Changing a nanobody against a CdiI immunity protein

The target was a CdiI immunity protein domain-containing protein from Gammaproteobacteria.

Target sequence: MSEVLDYFFDAYFHQDWRDDYGSSFEAAEDFAKTEPAEAKTHLTSALSGLLEREKLPQDTLNGLGGNFKPESENMEVREWVIKVIEILSTS

Starting nanobody sequence: EVQLVESGGGLVQPGGSLTLSCAASGSIFRLPLMAWYRQAPGKKRELVAGITEGGRTFYMDSVKGRFTISRDNAKNSVYLQMNSLRAEDTAVYYCAALDIISPDDPRFYWGQGTLVTVSS

Backbone model:
């Protein structure tokens, strides 16, 4: 379901998100801490679905409404997605 | 609960090859992602390669062309073929798997690790 992806990127990676977070992973950690458990599961499932795409170019997240490219943190997109999944899956 | 058991580590000369194996067992519902990580002395654990339930693979840049990940969904197993090994590949290698066991409980599981030493 892309609804949770749109929410995640719109709410946590809005145009001024760097005023609130020092890194993309701080934003992901805040999602994991703040949002209901159901939202974490939905996001984890949606992110794992992204990994099934043949290609994930650096502007993938921009297409989902996020103001972030993983290359700005020296990461490939798939690497970033998996790191976020790790964050969402710890309790 | 899922248990992951790695095997296949050992001592190998530079330029050599090893195959790592990892078998998942226990109460498995679905494994949308299986992966290999490694941790060299004094470094943080890092993703090496991953493979999705649908067979999509991805690799860190330093191992592209040398390592190949594969999985056998019927055996809940993941493999890492490591060729053209270099000293910098020396690390403890960990199998990892994501299991989605309920709407509210995604779990990222880790194996105990298998040591790979690349040395003359």
């Amino acid at each position: 379901m892309s609804e949770v992806l749109d929410y995640f990127f719109d709410a946590y990676f809005h145009q001024d998100w760097r005023d609130d977070y020092g890194s993309s992973f701080e934003a992901a950690e805040d999602f994991a801490k703040t949002e209901p458990a159901e939202a974490k599961t939905h996001l984890t499932s949606a992110l794992s679905g992204l990994l099934e795409r043949e290609k994930l170019p650096q502007d993938t997240l921009n297409g989902l409404g996020g103001n972030f490219k993983p290359e700005s943190e020296n990461m490939e997109v798939r690497e970033w997605v998996i790191k976020v999944i790790e964050i969402l899956s710890t309790s | 609960e899922v248990q992951l058991v790695e095997s296949g580590g050992g001592l190998v000369q530079p330029g050599g090859s090893l195959t790592l194996s990892c078998a998942a067992s226990g109460s498995i519902f679905r494994l949308p992602l299986m992966a290999w990580y490694r941790q060299a002395p004094g470094k943080k654990r890092e993703l090496v390669a991953g493979i999705t339930e649908g067979g999509r693979t991805f690799y860190m840049d330093s191992v592209k062309g040398r390592f190949t990940i594969s999985r056998d969904n019927a055996k809940n197993s993941v493999y890492l073929q490591m060729n053209s090994l270099r000293a910098e590949d020396t690390a403890v290698y960990y199998c990892a798997a994501l299991d989605i066991i309920s709407p509210d409980d995604p779990r990222f599981y880790w194996g105990q690790g298998t040591l790979v030493t690349v040395s003359s």

All structures and binding changes described here were predicted by computer, not observed in the lab.

The first step was D104F, in the binder's CDR3 loop, where Asp104 hydrogen-bonded through its backbone to the target's Thr41. The variant was predicted to perform like the parent sequence, meaning the best design so far, and was set aside. Phe104 made the same bond, which probably depended little on the side chain.

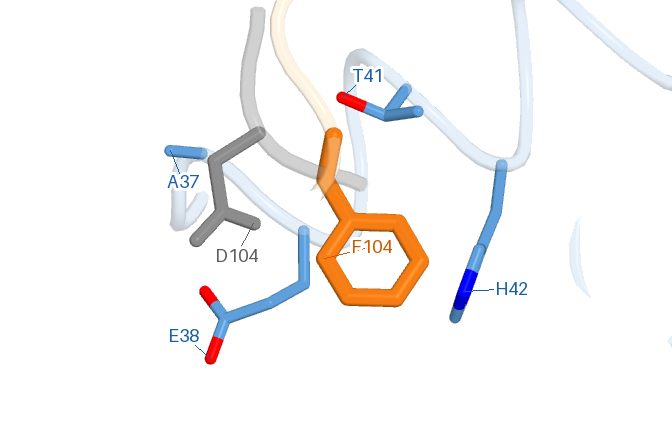
D104F beside target Ala37, Glu38, Thr41 and His42, with the old side chain gray, the new one orange and the target's residues blue. In every panel, a dashed line is a polar contact in that particular model; only those that persist from model to model count as bonds in the text.

Next came R56H in CDR2. Arg56 lay against target Glu52 and Glu54, bonded to the Glu52 backbone and sat near the target's like-charged Arg78. Carrying histidine, the binder was expected to attach about as firmly, and the parent stayed. His56 touched both glutamates and bonded to the backbone of target Arg53, while gains and losses elsewhere may have cancelled out.

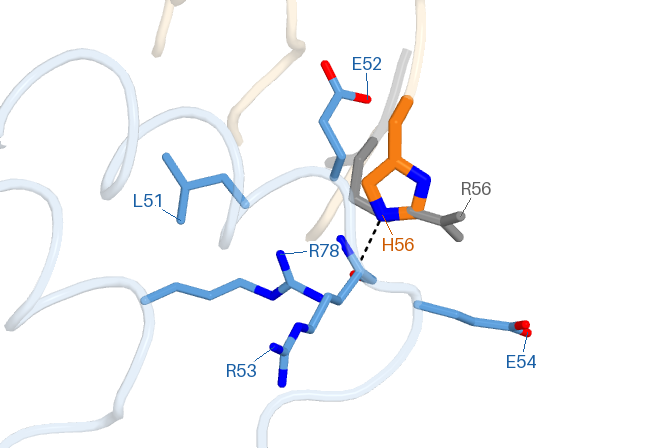
R56H with target Glu52, Arg53, Glu54 and Arg78.

Step three combined L33I, P103S and R107K. In CDR1, Leu33 touched target Leu51 and Ile82. In CDR3, the Pro103 backbone bonded to target Thr41, and Arg107 grazed target Ser89. Predicted binding hardly moved, and none was kept. Ile33 reached only Leu51 and Ser103 had no lasting contact, though a new contact between binder Ile100 and target Thr44 may have compensated.

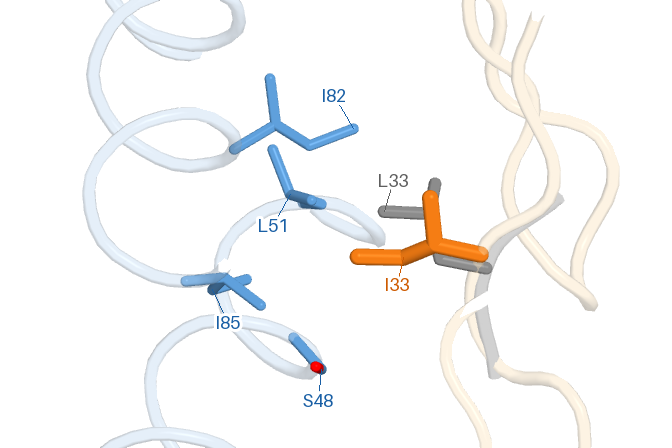
L33I with target Ser48, Leu51, Ile82 and Ile85.

F58K replaced a CDR2 ring that rested on target Arg78 and Ile82. With this change in the parent sequence, predicted binding declined sharply. The variant could not be placed reliably on the target. Lysine probably gave up a broad nonpolar contact while bringing positive charge close to Arg78.

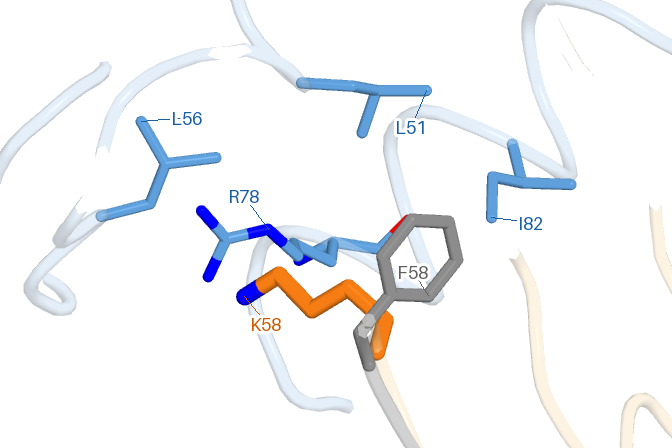
F58K laid onto the parent's pose, with target Leu51, Arg78 and Ile82.

D105R reversed the charge of a CDR3 aspartate that only brushed target Thr41. Computed affinity increased, and the variant became the parent sequence. Arg105 bonded to the backbone of target Ser91, and binder Phe108 gained contact with target Ser89. These contacts, perhaps helped by a better charge match to an acidic target, seemed to outweigh the nearness of the target's Lys40.

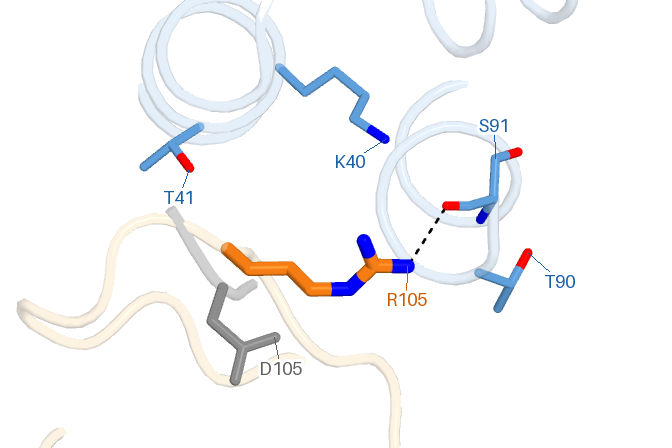
D105R with target Lys40, Thr41, Thr90 and Ser91.

G54A added a methyl group in CDR2, where the Gly54 backbone bonded to target Glu52. The binder was predicted to underperform its parent, so glycine stayed. Ala54 kept the bond, leaving the decline unexplained by contacts. The turn may need a backbone shape that glycine adopts more easily.

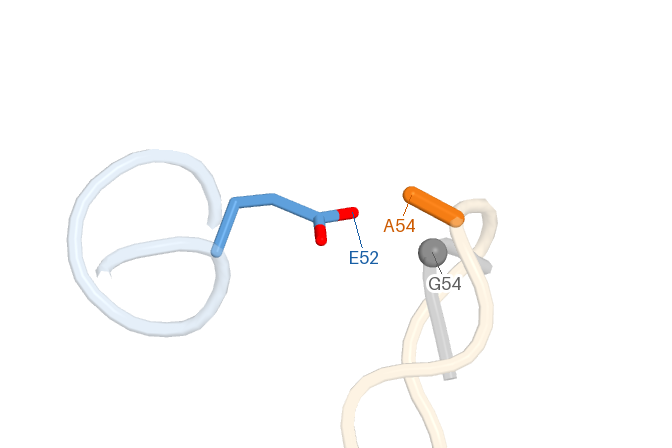
G54A beside target Glu52.

Step seven made three CDR3 changes: P103S, P106S and R107G. Pro103 by then had no stable partner, Pro106 lay against target Thr41, Thr44 and Ser89, and Arg107 skimmed that same serine. Carrying all three, the binder was expected to attach more firmly, and it became the parent sequence. Ser106 hydrogen-bonded to target Ser89, while Ser103 and Gly107 made only glancing contacts. Binder Leu47 also picked up target Met75 and Glu79. The new bond or a less constrained loop may have helped, but no single change could be credited.

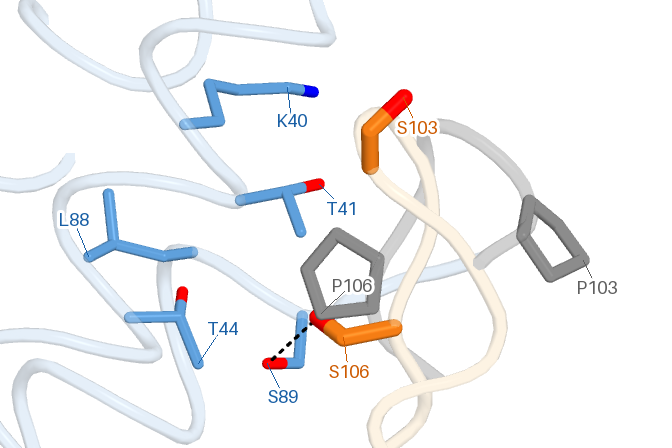
P106S and P103S with target Thr41, Thr44 and Ser89.

F108L altered a CDR3 residue seated against Ile82, Ile85 and Glu86 on a target helix. The predicted result was a large decrease in binding. The binder shifted, and Leu108 touched only target Ser89. Leucine is hydrophobic too, but apparently could not cover the surface as the flat ring had.

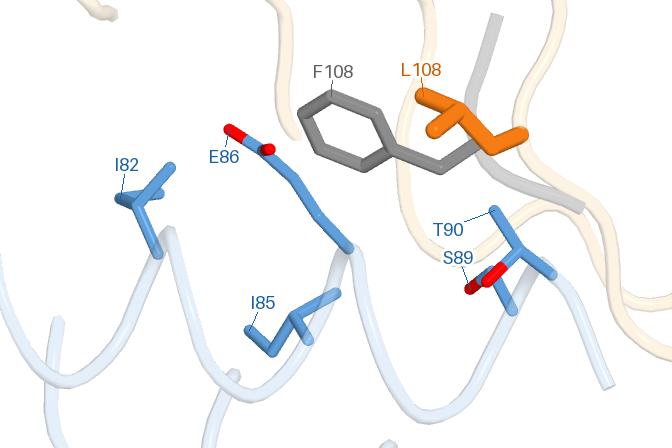
F108L with target Ile82, Ile85, Glu86 and Ser89.

F108K swapped the same ring for a flexible, positive side chain. When it was introduced, modelled binding fell steeply, and no dependable pose emerged. Any attraction to target Glu86 was presumably too little to replace the packing against the two isoleucines.

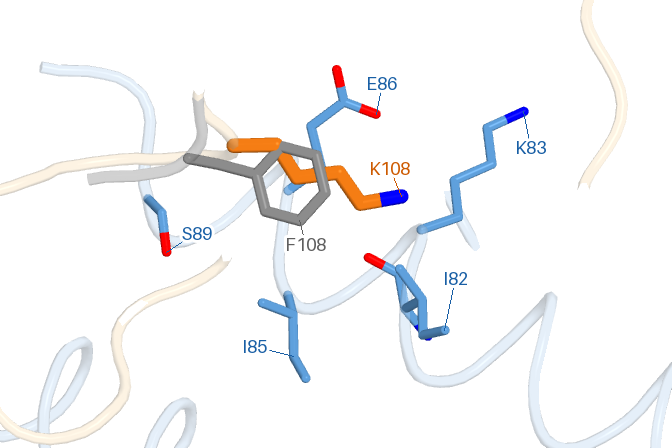
F108K laid onto the parent's pose, with target Ile82, Ile85 and Glu86.

Step ten joined F58R to two reversions, S106P and G107R. Phe58 then touched target Met75, Arg78 and Ile82, while Ser106 bonded to target Ser89 and Gly107 just reached it. Predicted affinity dropped far below the parent's, with no clear binding arrangement. The earlier lysine result made position 58 the main suspect, although losing the Ser106 bond could have contributed.

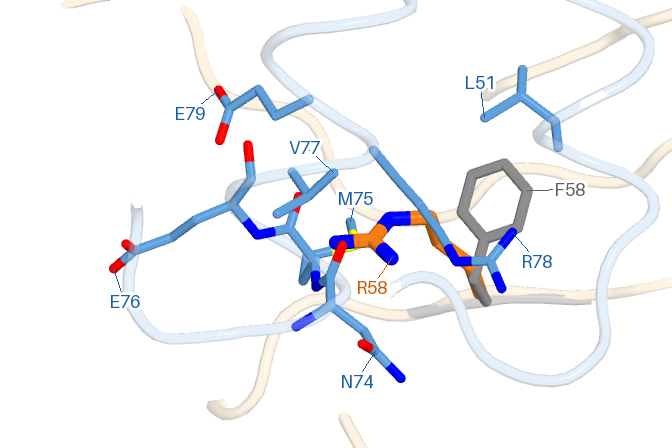
F58R laid onto the parent's pose, with target Leu51, Met75, Arg78 and Glu79.

E53R flipped a CDR2 charge that sat near the target's similarly negative Glu52. The variant was predicted to perform like the parent sequence and was not kept. Arg53 scarcely met Glu52, and the binder's Leu47 contacts and Trp110 bond to target Glu86 were lost, possibly offsetting any relief from repulsion.

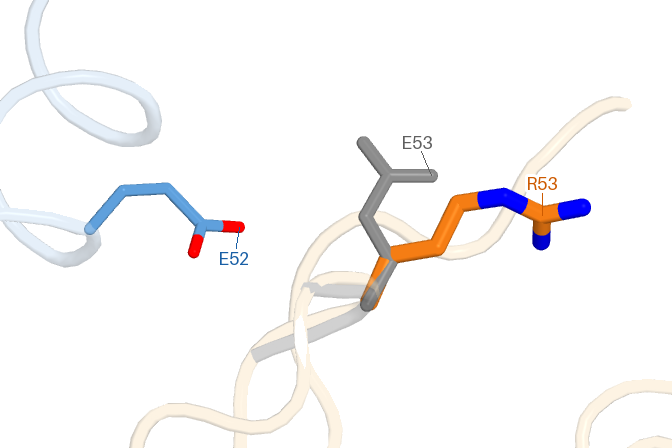
E53R beside target Glu52.

Step twelve brought together F29S, F58R and S103P. Phe29 in CDR1 had no regular contact, Phe58 rested on target Met75, Arg78 and Ile82, and Ser103 grazed target Glu38 and Thr41. This binder was expected to attach much less firmly, and its position was uncertain. The changes could not be separated, but a positive charge had again replaced the ring at 58.

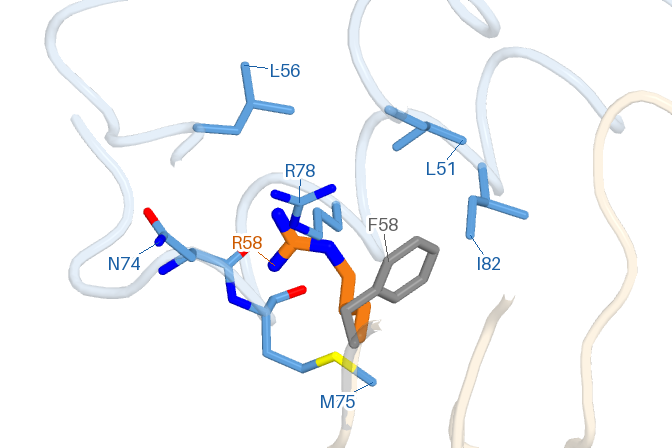
F58R laid onto the parent's pose, with target Leu51, Met75, Arg78 and Ile82.

L33P, R56Y and S103D followed as a group. Leu33 touched target Leu51 and Ile82, Arg56 lay along the target loop from Glu52 to Glu54, and Ser103 brushed target Glu38 and Thr41. The computed change in binding was a large decrease, without a trustworthy pose. Proline may have distorted CDR1, tyrosine may have fitted poorly, or aspartate may have repelled Glu38.

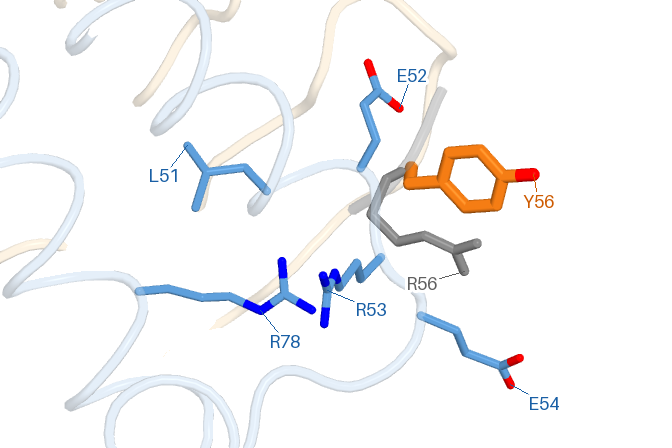
R56Y laid onto the parent's pose, with target Glu52, Arg53 and Glu54.

Step fourteen tried D99Q, S106N and G107R in CDR3. Asp99 had no consistent partner, Ser106 bonded to target Ser89, and Gly107 lightly touched it. Predicted binding held steady, so the parent remained. Gln99 stayed unengaged, but Asn106 bonded to target Thr41, Thr44 and Ser89, and Arg107 leaned on target Ser91. Extra hydrogen bonds need not help, since polar groups give up bonds to water to make them.

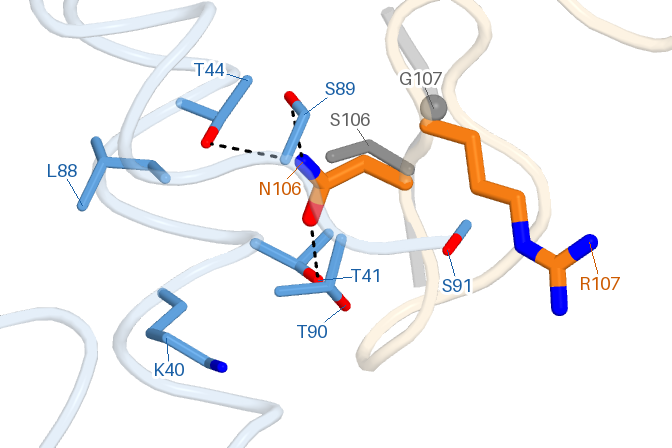
S106N and G107R with target Thr41, Thr44, Ser89 and Ser91.

G107R was then made alone, replacing the glycine that grazed target Ser89. Predicted affinity increased, giving a new parent sequence. Arg107 only skimmed target Ser89 and Ser91, but binder Phe108 gained a backbone-to-backbone hydrogen bond with Ser89, so arginine may have steadied the loop. The result suggested that step seven had owed its gain to one or both serines, and that D99Q or S106N had masked a benefit in step fourteen.

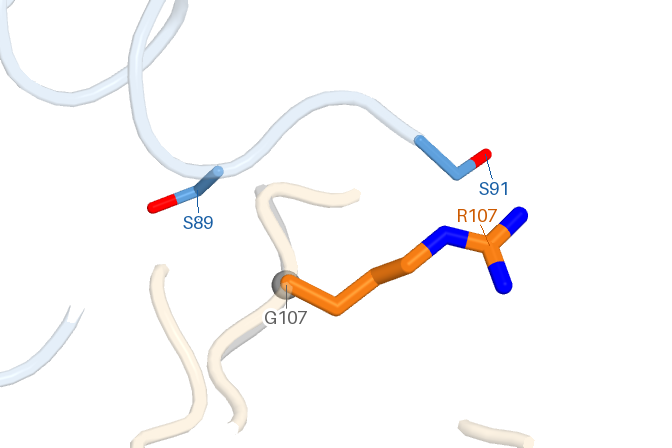
G107R with target Ser89 and Ser91.

F108N put a small polar residue where Phe108 made that backbone bond and covered target Ile82, Ile85 and Glu86. The binder was predicted to underperform the parent by a wide margin. Asn108 touched only target Ser89, and binder Trp110 lost its bond to Glu86. As with leucine and lysine, the missing ring was the likely cause.

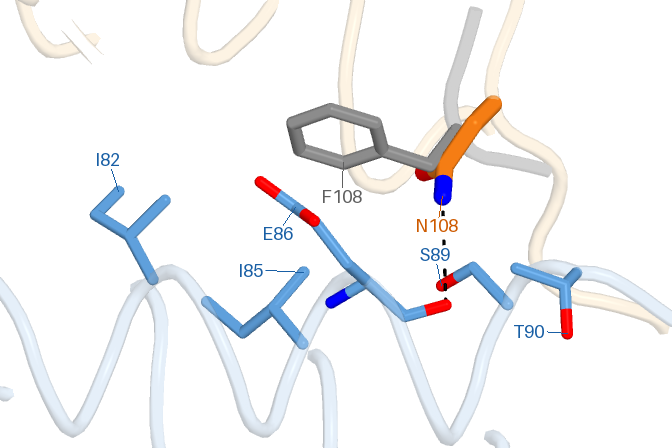
F108N with target Ile82, Ile85, Glu86 and Ser89.

L98H changed a CDR3 leucine nestled against target Thr44 and Ile85. Carrying it, the binder was expected to attach less firmly, so leucine stayed. His98 kept both contacts and added a hydrogen bond to target Ser48, but binder Phe108 lost its backbone bond. A polar ring probably suited this spot less well and disturbed its neighbour.

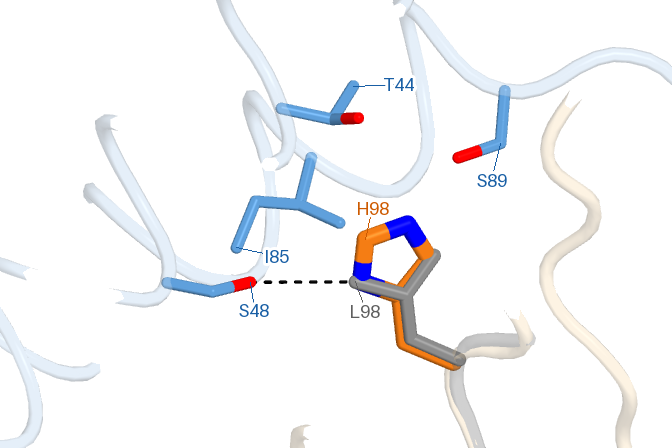
L98H with target Thr44, Ser48, Ile85 and Ser89.

The best design came from step fifteen and was predicted to bind far better than the start. It carried P103S, D105R and P106S, with position 107 back at its original arginine.

Final sequence: EVQLVESGGGLVQPGGSLTLSCAASGSIFRLPLMAWYRQAPGKKRELVAGITEGGRTFYMDSVKGRFTISRDNAKNSVYLQMNSLRAEDTAVYYCAALDIISSDRSRFYWGQGTLVTVSS

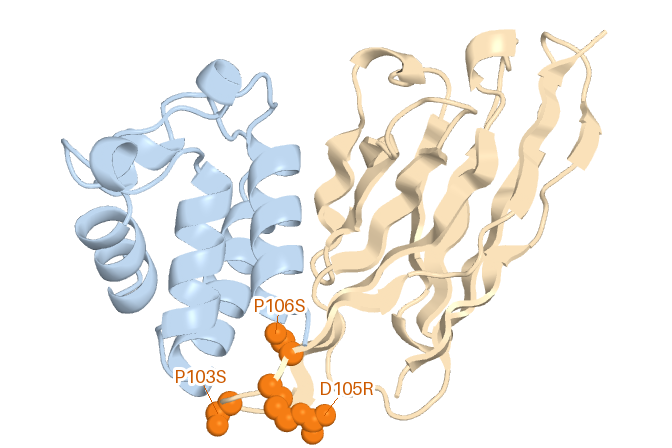
The whole final complex, with the target pale blue, the binder pale orange and side chains that differ from the start as orange spheres.

Above all, the predictions favored phenylalanine at binder positions 58 and 108, covering the target's nonpolar Leu51, Ile82 and Ile85. Aliphatic side chains completed that patch: leucine at 98, and leucine or perhaps isoleucine at 33. Around it, binder Thr52, Gly54 and Arg56 held the target's Glu52, with histidine tolerated at 56, while framework Leu47 and Trp110 met target Glu79 and Glu86 respectively.

The room for predicted gains lay in CDR3, where the favored combination was arginine at 105 and 107 with serine at 103 and 106, along with hydrogen bonds to target Ser89. The predictions argued against a positive charge at 58, giving up the ring at 108, histidine at 98 and even a methyl group at 54. They favored added polar contacts only when the nonpolar core stayed intact.